# Minibinder variants against a bacterial antibiotic biosynthesis monooxygenase

Target, antibiotic biosynthesis monooxygenase: MPDATASKPRTASLSAGSPATPEASPLILETAILNVILGAEAEFEAAMTAARPLVAATPGFLWIEVRPCIETPGRYLLLVAWQSLEDHTIGFRQSDRYEPWRQALHHFYEPFPLVEHYGDSLFAPSKPGRSPRL

Starting binder: HIPTLGELSAAERERMQRNLRAIQENLAMAQAKLARSQAALAADPGGGDAKTLRILIEHYKERIDEFRELIAKFD

This is the structural model for those sequences.
Amino acid sequence: MPDATASKPRTASLSAGSPATPEASPLILETAILNVILGAEAEFEAAMTAARPLVAATPGFLWIEVRPCIETPGRYLLLVAWQSLEDHTIGFRQSDRYEPWRQALHHFYEPFPLVEHYGDSLFAPSKPGRSPRL
Amino acid sequence: HIPTLGELSAAERERMQRNLRAIQENLAMAQAKLARSQAALAADPGGGDAKTLRILIEHYKERIDEFRELIAKFD
């Protein structure tokens, strides 16, 4: 069910069914621009899908998105949300799950990417669900 | 003056050189981020960001080592 490329974007997913947790924790957003060797896009997408459980099994993992760049074939935006910075930098990267992740994915990248981390959004999610489009 | 069997095509050589330069740029950016985090921690070692800065410092040291290993593979 493709909804990330040609479909309308989803609205914020956490607001419709319940209030946020009473103490919303800040999250850390890991980001990278992934430039995949041209011609290897399908293999990369399959490998990323198969590798997802490795990162998702990490304590403090919240969600992952890997989104193709509309303007540049072979380029993807990686977004991974963590409860804390060290959940990524220590919890995942120093775990036994990291080496299979590396082996599955790192050979696709040209160049090997620089990772950055971002703190909380300047804006809280505003409205749930199916708001009228502006 | 017969070309060696291992000689890369001009296009393959150019692609490898672009890749190497891009990795070197990422190394330089990681080094700058390390230096900035170290300076920020030194300026306010008891500040609210100090723990995060210490984590980032170790993270970028590791990333720098990884980029250097990748660069070394280009001989």

None of these binders has been made or assayed, so every structure and outcome here is a computed prediction.

## Round 1

If the starting binder, the first parent, takes L56R/E66D, does predicted binding go down? Yes, sharply, and no reliable complex emerges. In the parent, Leu56 rests against target Leu85, and Glu66 forms a salt bridge with target Arg93. Arginine brings charge to a greasy contact and aspartate shortens the acid's reach, so either replacement could be responsible.

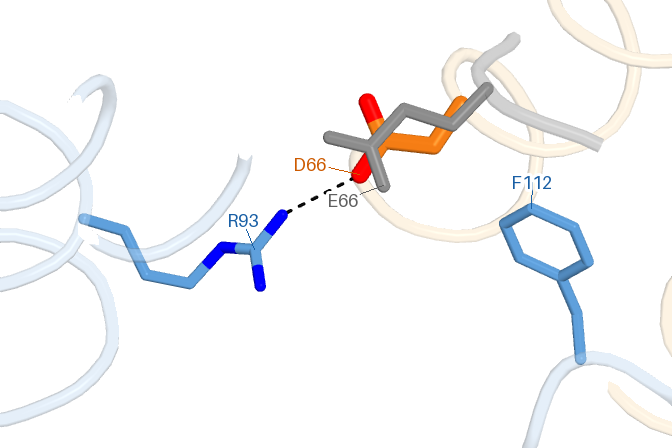
E66D near target Arg93 and Phe112, with the old side chain gray, the new one orange and target residues blue. Throughout, dashed lines are the polar contacts of just the one model drawn; a bond that most other predictions lack is treated as absent in the text.

## Round 2

Does K33Y/L70E leave modelled binding intact? Yes, and it improves it. Binder Tyr33 trades lysine's salt bridge with target Glu116 for a hydrogen bond, while Glu70 lies against target Phe112 as leucine did. Binder Ile23, Ile55 and Glu66 gain contacts with target Pro111, Thr89 and Phe112, respectively, suggesting a closer overall fit. Both replacements are carried forward.

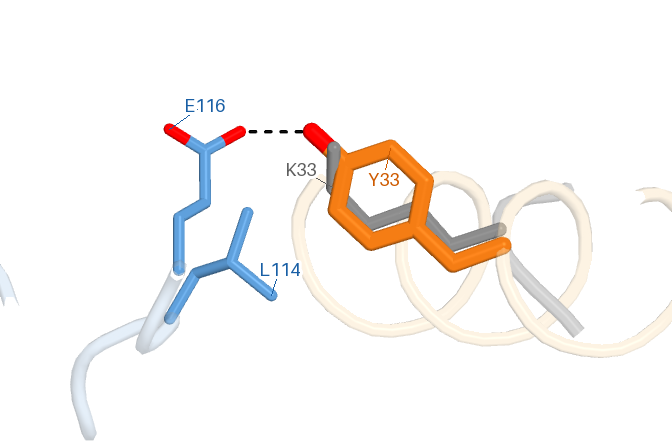
K33Y beside target Leu114 and Glu116.

## Round 3

Were the binder to carry I23L/R63F, how would it fare? It is predicted to be on par with the parent, which stays. Binder Leu23 keeps the contact with target Pro111. Phe63 removes a positive charge near target Arg93 and also reaches target Phe112 and Val115. Binder Glu62 gains a salt bridge to that arginine, but Glu70 leaves target Phe112, so gains and losses may cancel.

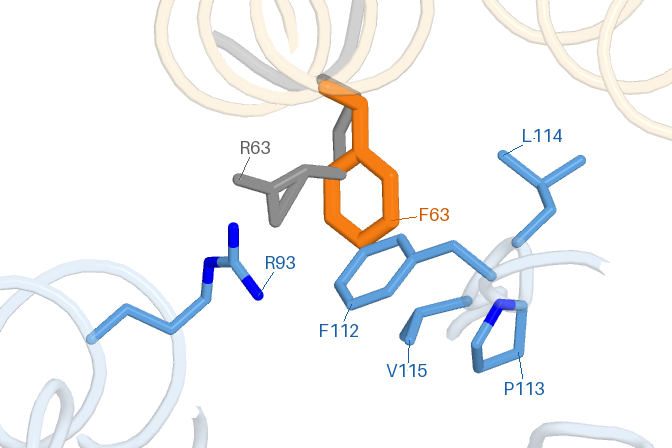
R63F among target Arg93, Phe112 and Val115.

## Round 4

Is the target expected to be bound less tightly after R63E/F67W? Yes, much less tightly. An acid might seem suited to target Arg93, yet binder Glu63 only grazes target Leu114, and Trp67 loses target Pro113. Binder His59 leaves target Thr89 and His117, and Tyr60 loses its hydrogen bond to the backbone of target Val115. The larger ring or the reversed charge may displace the binder's second helix.

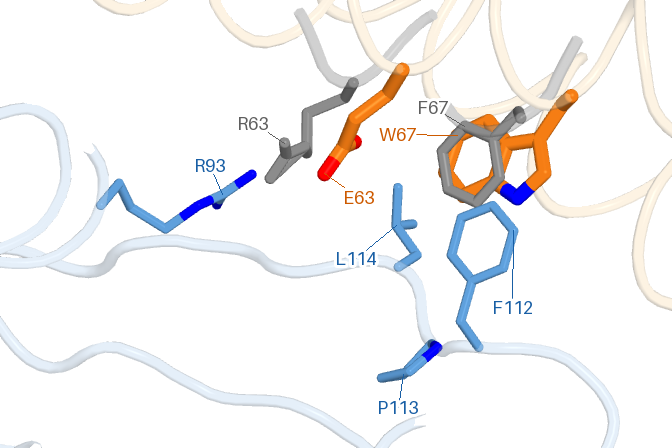
R63E/F67W near target Arg93, Phe112, Pro113 and Leu114.

## Round 5

So if R63S/F67L goes in, does computed binding drop? No, it holds steady, and the parent is kept. Binder Ser63 makes no lasting contact, and Leu67 keeps target Phe112 while giving up Pro113 and Leu114. New hydrogen bonds, from binder Glu62 to target Gln94 and from binder Glu66 to target Tyr98, may compensate for the smaller side chains.

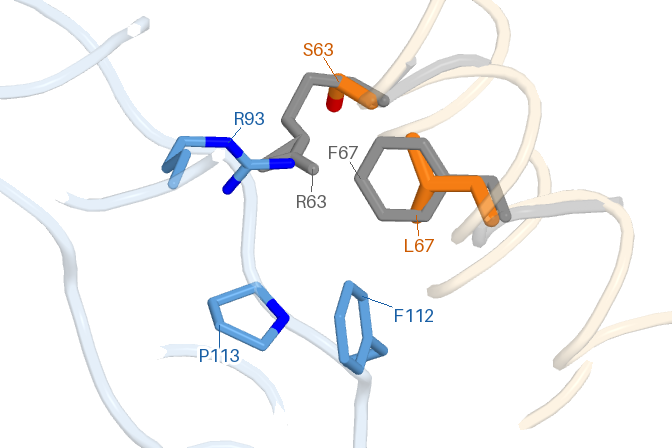
R63S/F67L near target Arg93, Phe112 and Pro113, with the old binder overlaid on the new pose.

## Round 6

Does H59R/E70Q preserve predicted binding? No, it impairs it severely, leaving no convincing bound arrangement. The parent's His59 fits against target Thr89 and His117, and its Glu70 against target Phe112. Glutamine is close to glutamate in shape, so the long, charged arginine is the likelier misfit, though the pair cannot be separated.

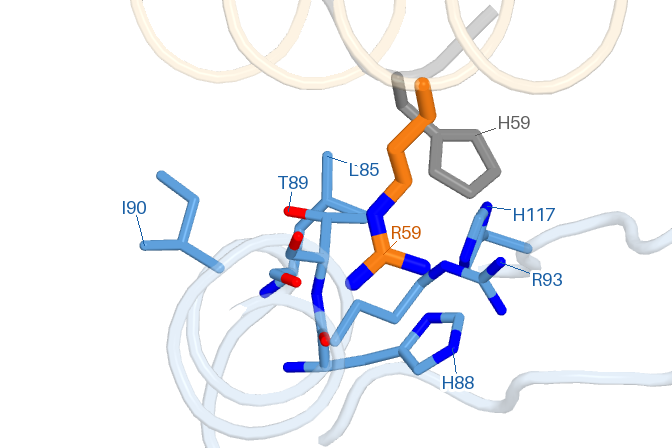
H59R, laid onto the parent's pose, near target Thr89, Arg93 and His117.

## Round 7

How would a binder with E62Q/E66K compare with the parent? It is predicted to be far worse, with no dependable placement on the target. The parent's Glu62 only brushes target Gln94, but its Glu66 pairs with target Arg93 and touches target Phe112. Removing both acids and putting lysine near that arginine plausibly turns attraction into repulsion.

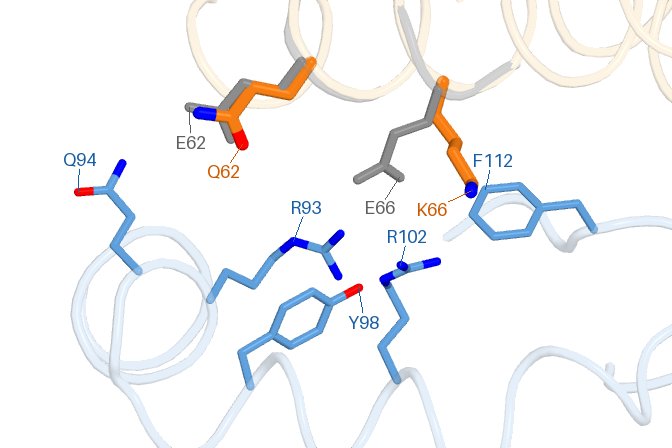
E62Q/E66K, placed on the parent's pose, near target Arg93, Gln94, Arg102 and Phe112.

## Round 8

Will the modelled hold on the target loosen after Y33R/F67L? Yes, greatly. Binder Arg33 forms a salt bridge with target Glu116 in place of tyrosine's hydrogen bond, and Leu67 retains only target Phe112. Binder Tyr60 loses its bond to the backbone of target Val115, although Glu62 gains one to target Gln94. F67L is tolerated in round 5, which points to Y33R or to the combination.

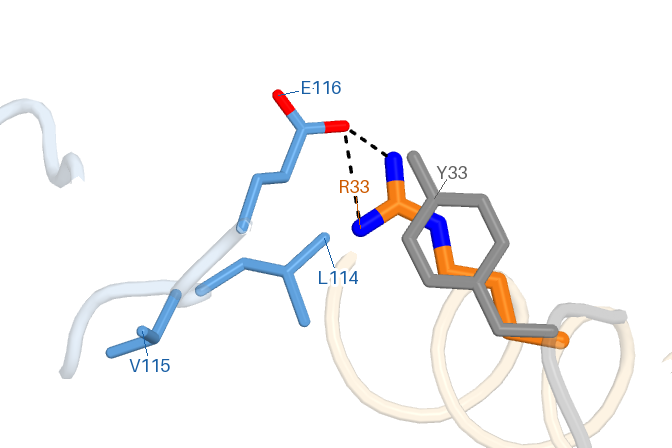
Y33R beside target Leu114, Val115 and Glu116.

## Round 9

If N26R/F67D is introduced, does predicted binding fall? Yes, steeply, and the binder's position becomes uncertain. The parent's Asn26 hydrogen-bonds to the backbone of target Phe112, while its Phe67 covers target Phe112, Pro113 and Leu114. Arginine is probably too long to make the same bond, and aspartate is costly to bury against this nonpolar loop.

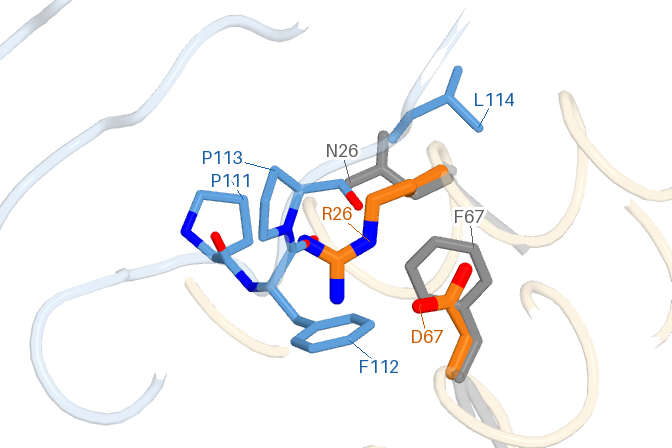
N26R/F67D, laid onto the parent's pose, along target Pro111 to Leu114.

## Round 10

Does K51S/H59L leave computed binding intact? Yes, essentially untouched, so the parent remains. Binder Ser51 gives up the salt bridge with target Glu86. Leu59 keeps target Thr89 and exchanges target His117 for Arg93, with which binder Glu62 now pairs. Neither the lysine nor the histidine appears indispensable, though the new contacts may mask a cost.

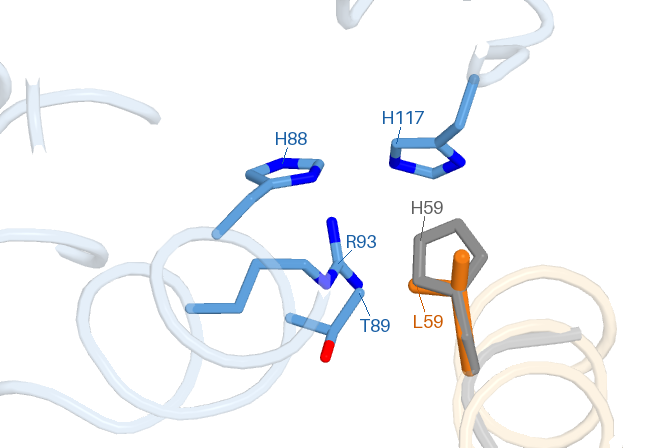
H59L among target His88, Thr89, Arg93 and His117.

## Round 11

Were the binder to carry E58I/E62F, how would it do? Better than the parent, by prediction, and it becomes the new parent. Both glutamates made little or no contact. Now binder Phe62 lies against target Arg93 and Tyr98, and Ile58 skims target Ile90 and Gln94. Binder His59 adds target Val115, while Glu66 swaps its salt bridge with target Arg93 for a hydrogen bond to target Tyr98. A ring suits the flat faces of arginine and tyrosine, which may explain the gain, though either replacement could contribute.

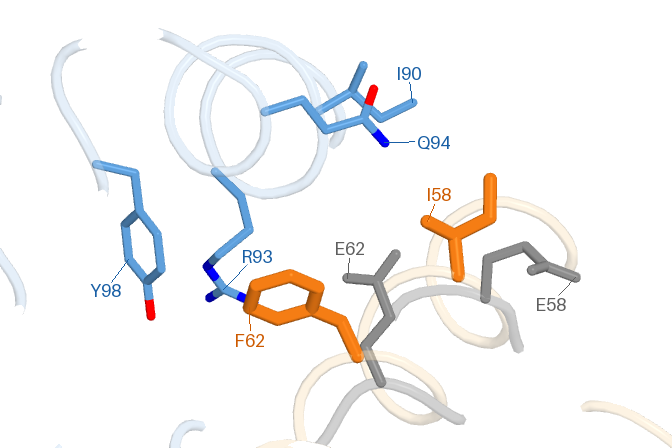
E58I/E62F facing target Ile90, Arg93, Gln94 and Tyr98.

## Round 12

Is the target predicted to be bound less tightly after R15A/H59S? Yes, less tightly. Binder Ala15 cannot keep arginine's salt bridge with target Glu110. Ser59 still touches target Thr89 and gains hydrogen bonding to target Arg93, but no longer reaches target Val115 or His117. The new bonding apparently fails to repay the lost charge pair, the lost packing, or both.

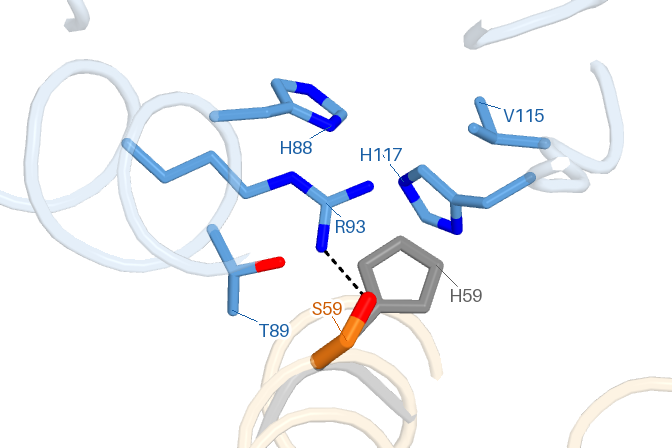
H59S near target Thr89, Arg93, Val115 and His117.

## Round 13

So with K51L/F62R, does modelled binding go down? Yes, drastically, and no credible complex forms. The binder loses both the lysine that pairs with target Glu86 and the ring that meets target Arg93 and Tyr98. Since round 10 tolerates losing that salt bridge, suspicion falls mainly on binder Arg62, which would put like charges side by side.

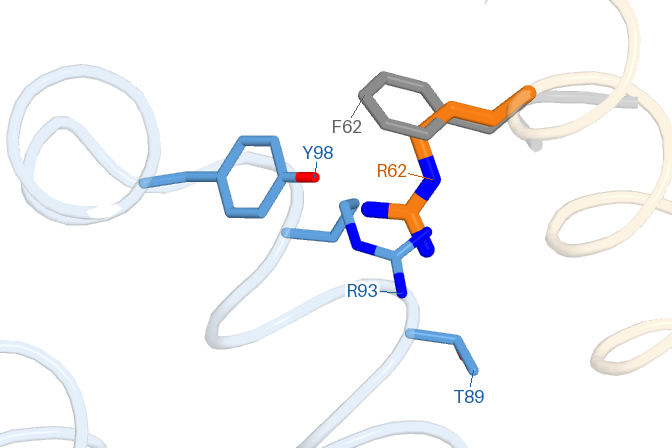
F62R, placed on the parent's pose, near target Thr89, Arg93 and Tyr98.

## Round 14

Does N26S/R63N leave predicted binding unharmed? No, it weakens it greatly. The parent's Asn26 and Arg63 hydrogen-bond to the target backbone at Phe112 and Pro113, respectively. The shorter replacements lose these bonds and hardly reach the loop. Binder His59 gains a bond to the backbone of target Val115, seemingly too little to compensate.

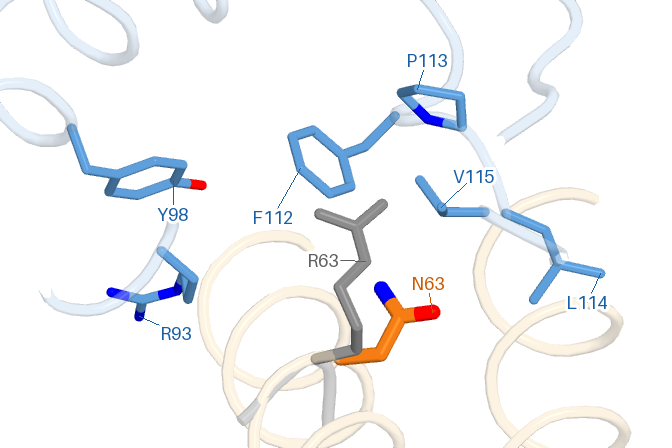
R63N near target Arg93 and the loop from Phe112 to Val115.

## Round 15

How would N19K/R63I fare against the target? Far worse than the parent, as computed. Binder Lys19 touches target Glu110 as asparagine did, without forming a salt bridge. Ile63 keeps target Phe112 but loses target Val115 and the backbone bond to Pro113, and binder Glu66 loses its bond to target Tyr98. Weaker anchoring on the loop may matter, although an earlier parent tolerates losing Arg63 in rounds 3 and 5, and Lys19 may share the blame.

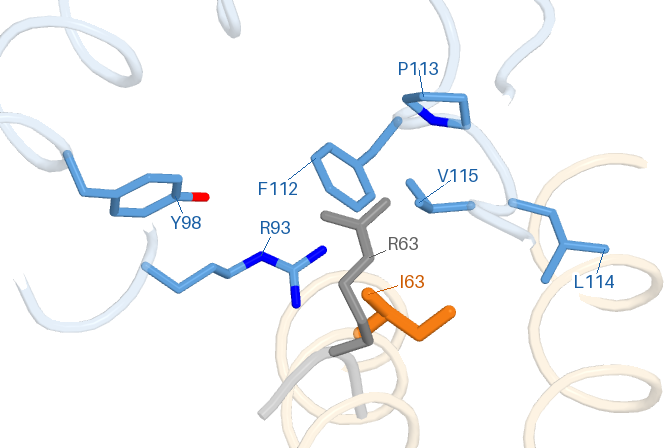
R63I near target Tyr98, Phe112, Pro113 and Val115.

## Round 16

Will the target be held less tightly in the model after Y60W/E66L? No, about equally tightly, and the parent stands. Binder Trp60 settles against target Leu114, whereas tyrosine only skirted target Val115 and Glu116. Leu66 keeps target Phe112 but forfeits a hydrogen bond to target Tyr98 and a salt bridge to target Arg102. The added packing, with new hydrogen bonds from binder Asn19 and His59, may offset that loss.

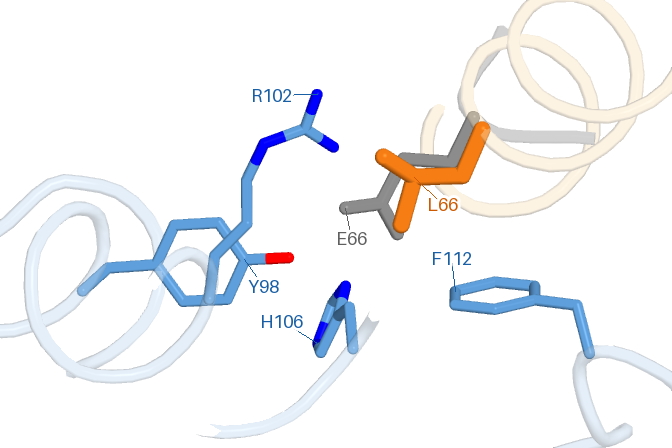
E66L among target Tyr98, Arg102, His106 and Phe112.

## Round 17

If the binder takes M29Y/I55L, does predicted binding go down? No, it goes up, and both replacements are kept. Binder Leu55 stays on target Leu85 and Glu86 and shifts from target Thr89 to Ile90, while binder Arg63 gains packing against target Arg93. Yet Tyr29 loses methionine's contact with target Leu114, and binder Tyr33 leaves target Glu116. A better nonpolar fit at position 55 is possible, but the contacts do not clearly explain the gain.

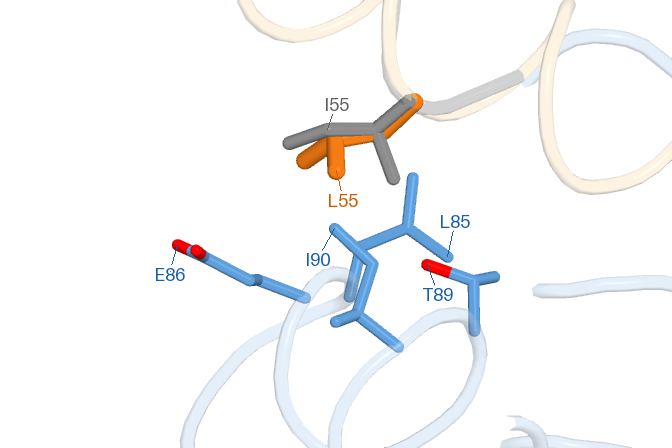
I55L near target Leu85, Glu86, Thr89 and Ile90, with the old binder overlaid on the new pose.

## What does this target want from a binder?

The best design of the series comes from round 17 and carries M29Y/K33Y/I55L/E58I/E62F/L70E. It is predicted to bind far better than the start, with a confidently modelled interface.

Its sequence: HIPTLGELSAAERERMQRNLRAIQENLAYAQAYLARSQAALAADPGGGDAKTLRLLIIHYKFRIDEFREEIAKFD

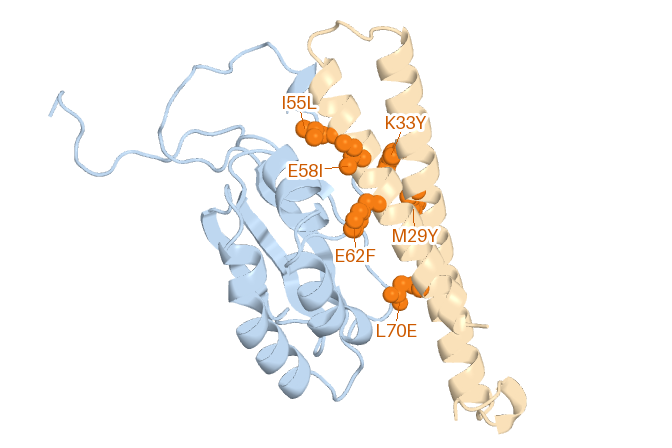
The whole final complex, with the target pale blue, the binder pale orange and side chains that differ from the start as orange spheres.

The predictions favor a binder that grips the target loop from Glu110 to Val115 through both packing and backbone hydrogen bonds. On the binder's first helix, that means a positive Arg15 for target Glu110, nonpolar Ala22 and Ile23 for target Pro111, and Asn26 to bond with the backbone. On the second, Arg63 also bonds to the backbone, and position 67 suits a hydrophobic side chain, most consistently phenylalanine, against target Phe112.

Against the target's helical surface, they favor aliphatic side chains at binder positions 55, 56 and 58 near target Leu85 and Ile90, histidine or leucine at 59, and an aromatic ring at 62 beside target Arg93 and Tyr98. Binder position 66 accepts glutamate or leucine, and the salt bridge from binder Lys51 appears optional.

The predictions disfavor new positive charge at binder positions 56, 59, 62 and 66, aspartate or tryptophan at 67, and replacing Asn26 with arginine or serine. Because every replacement comes paired with another, each of these preferences remains an inference.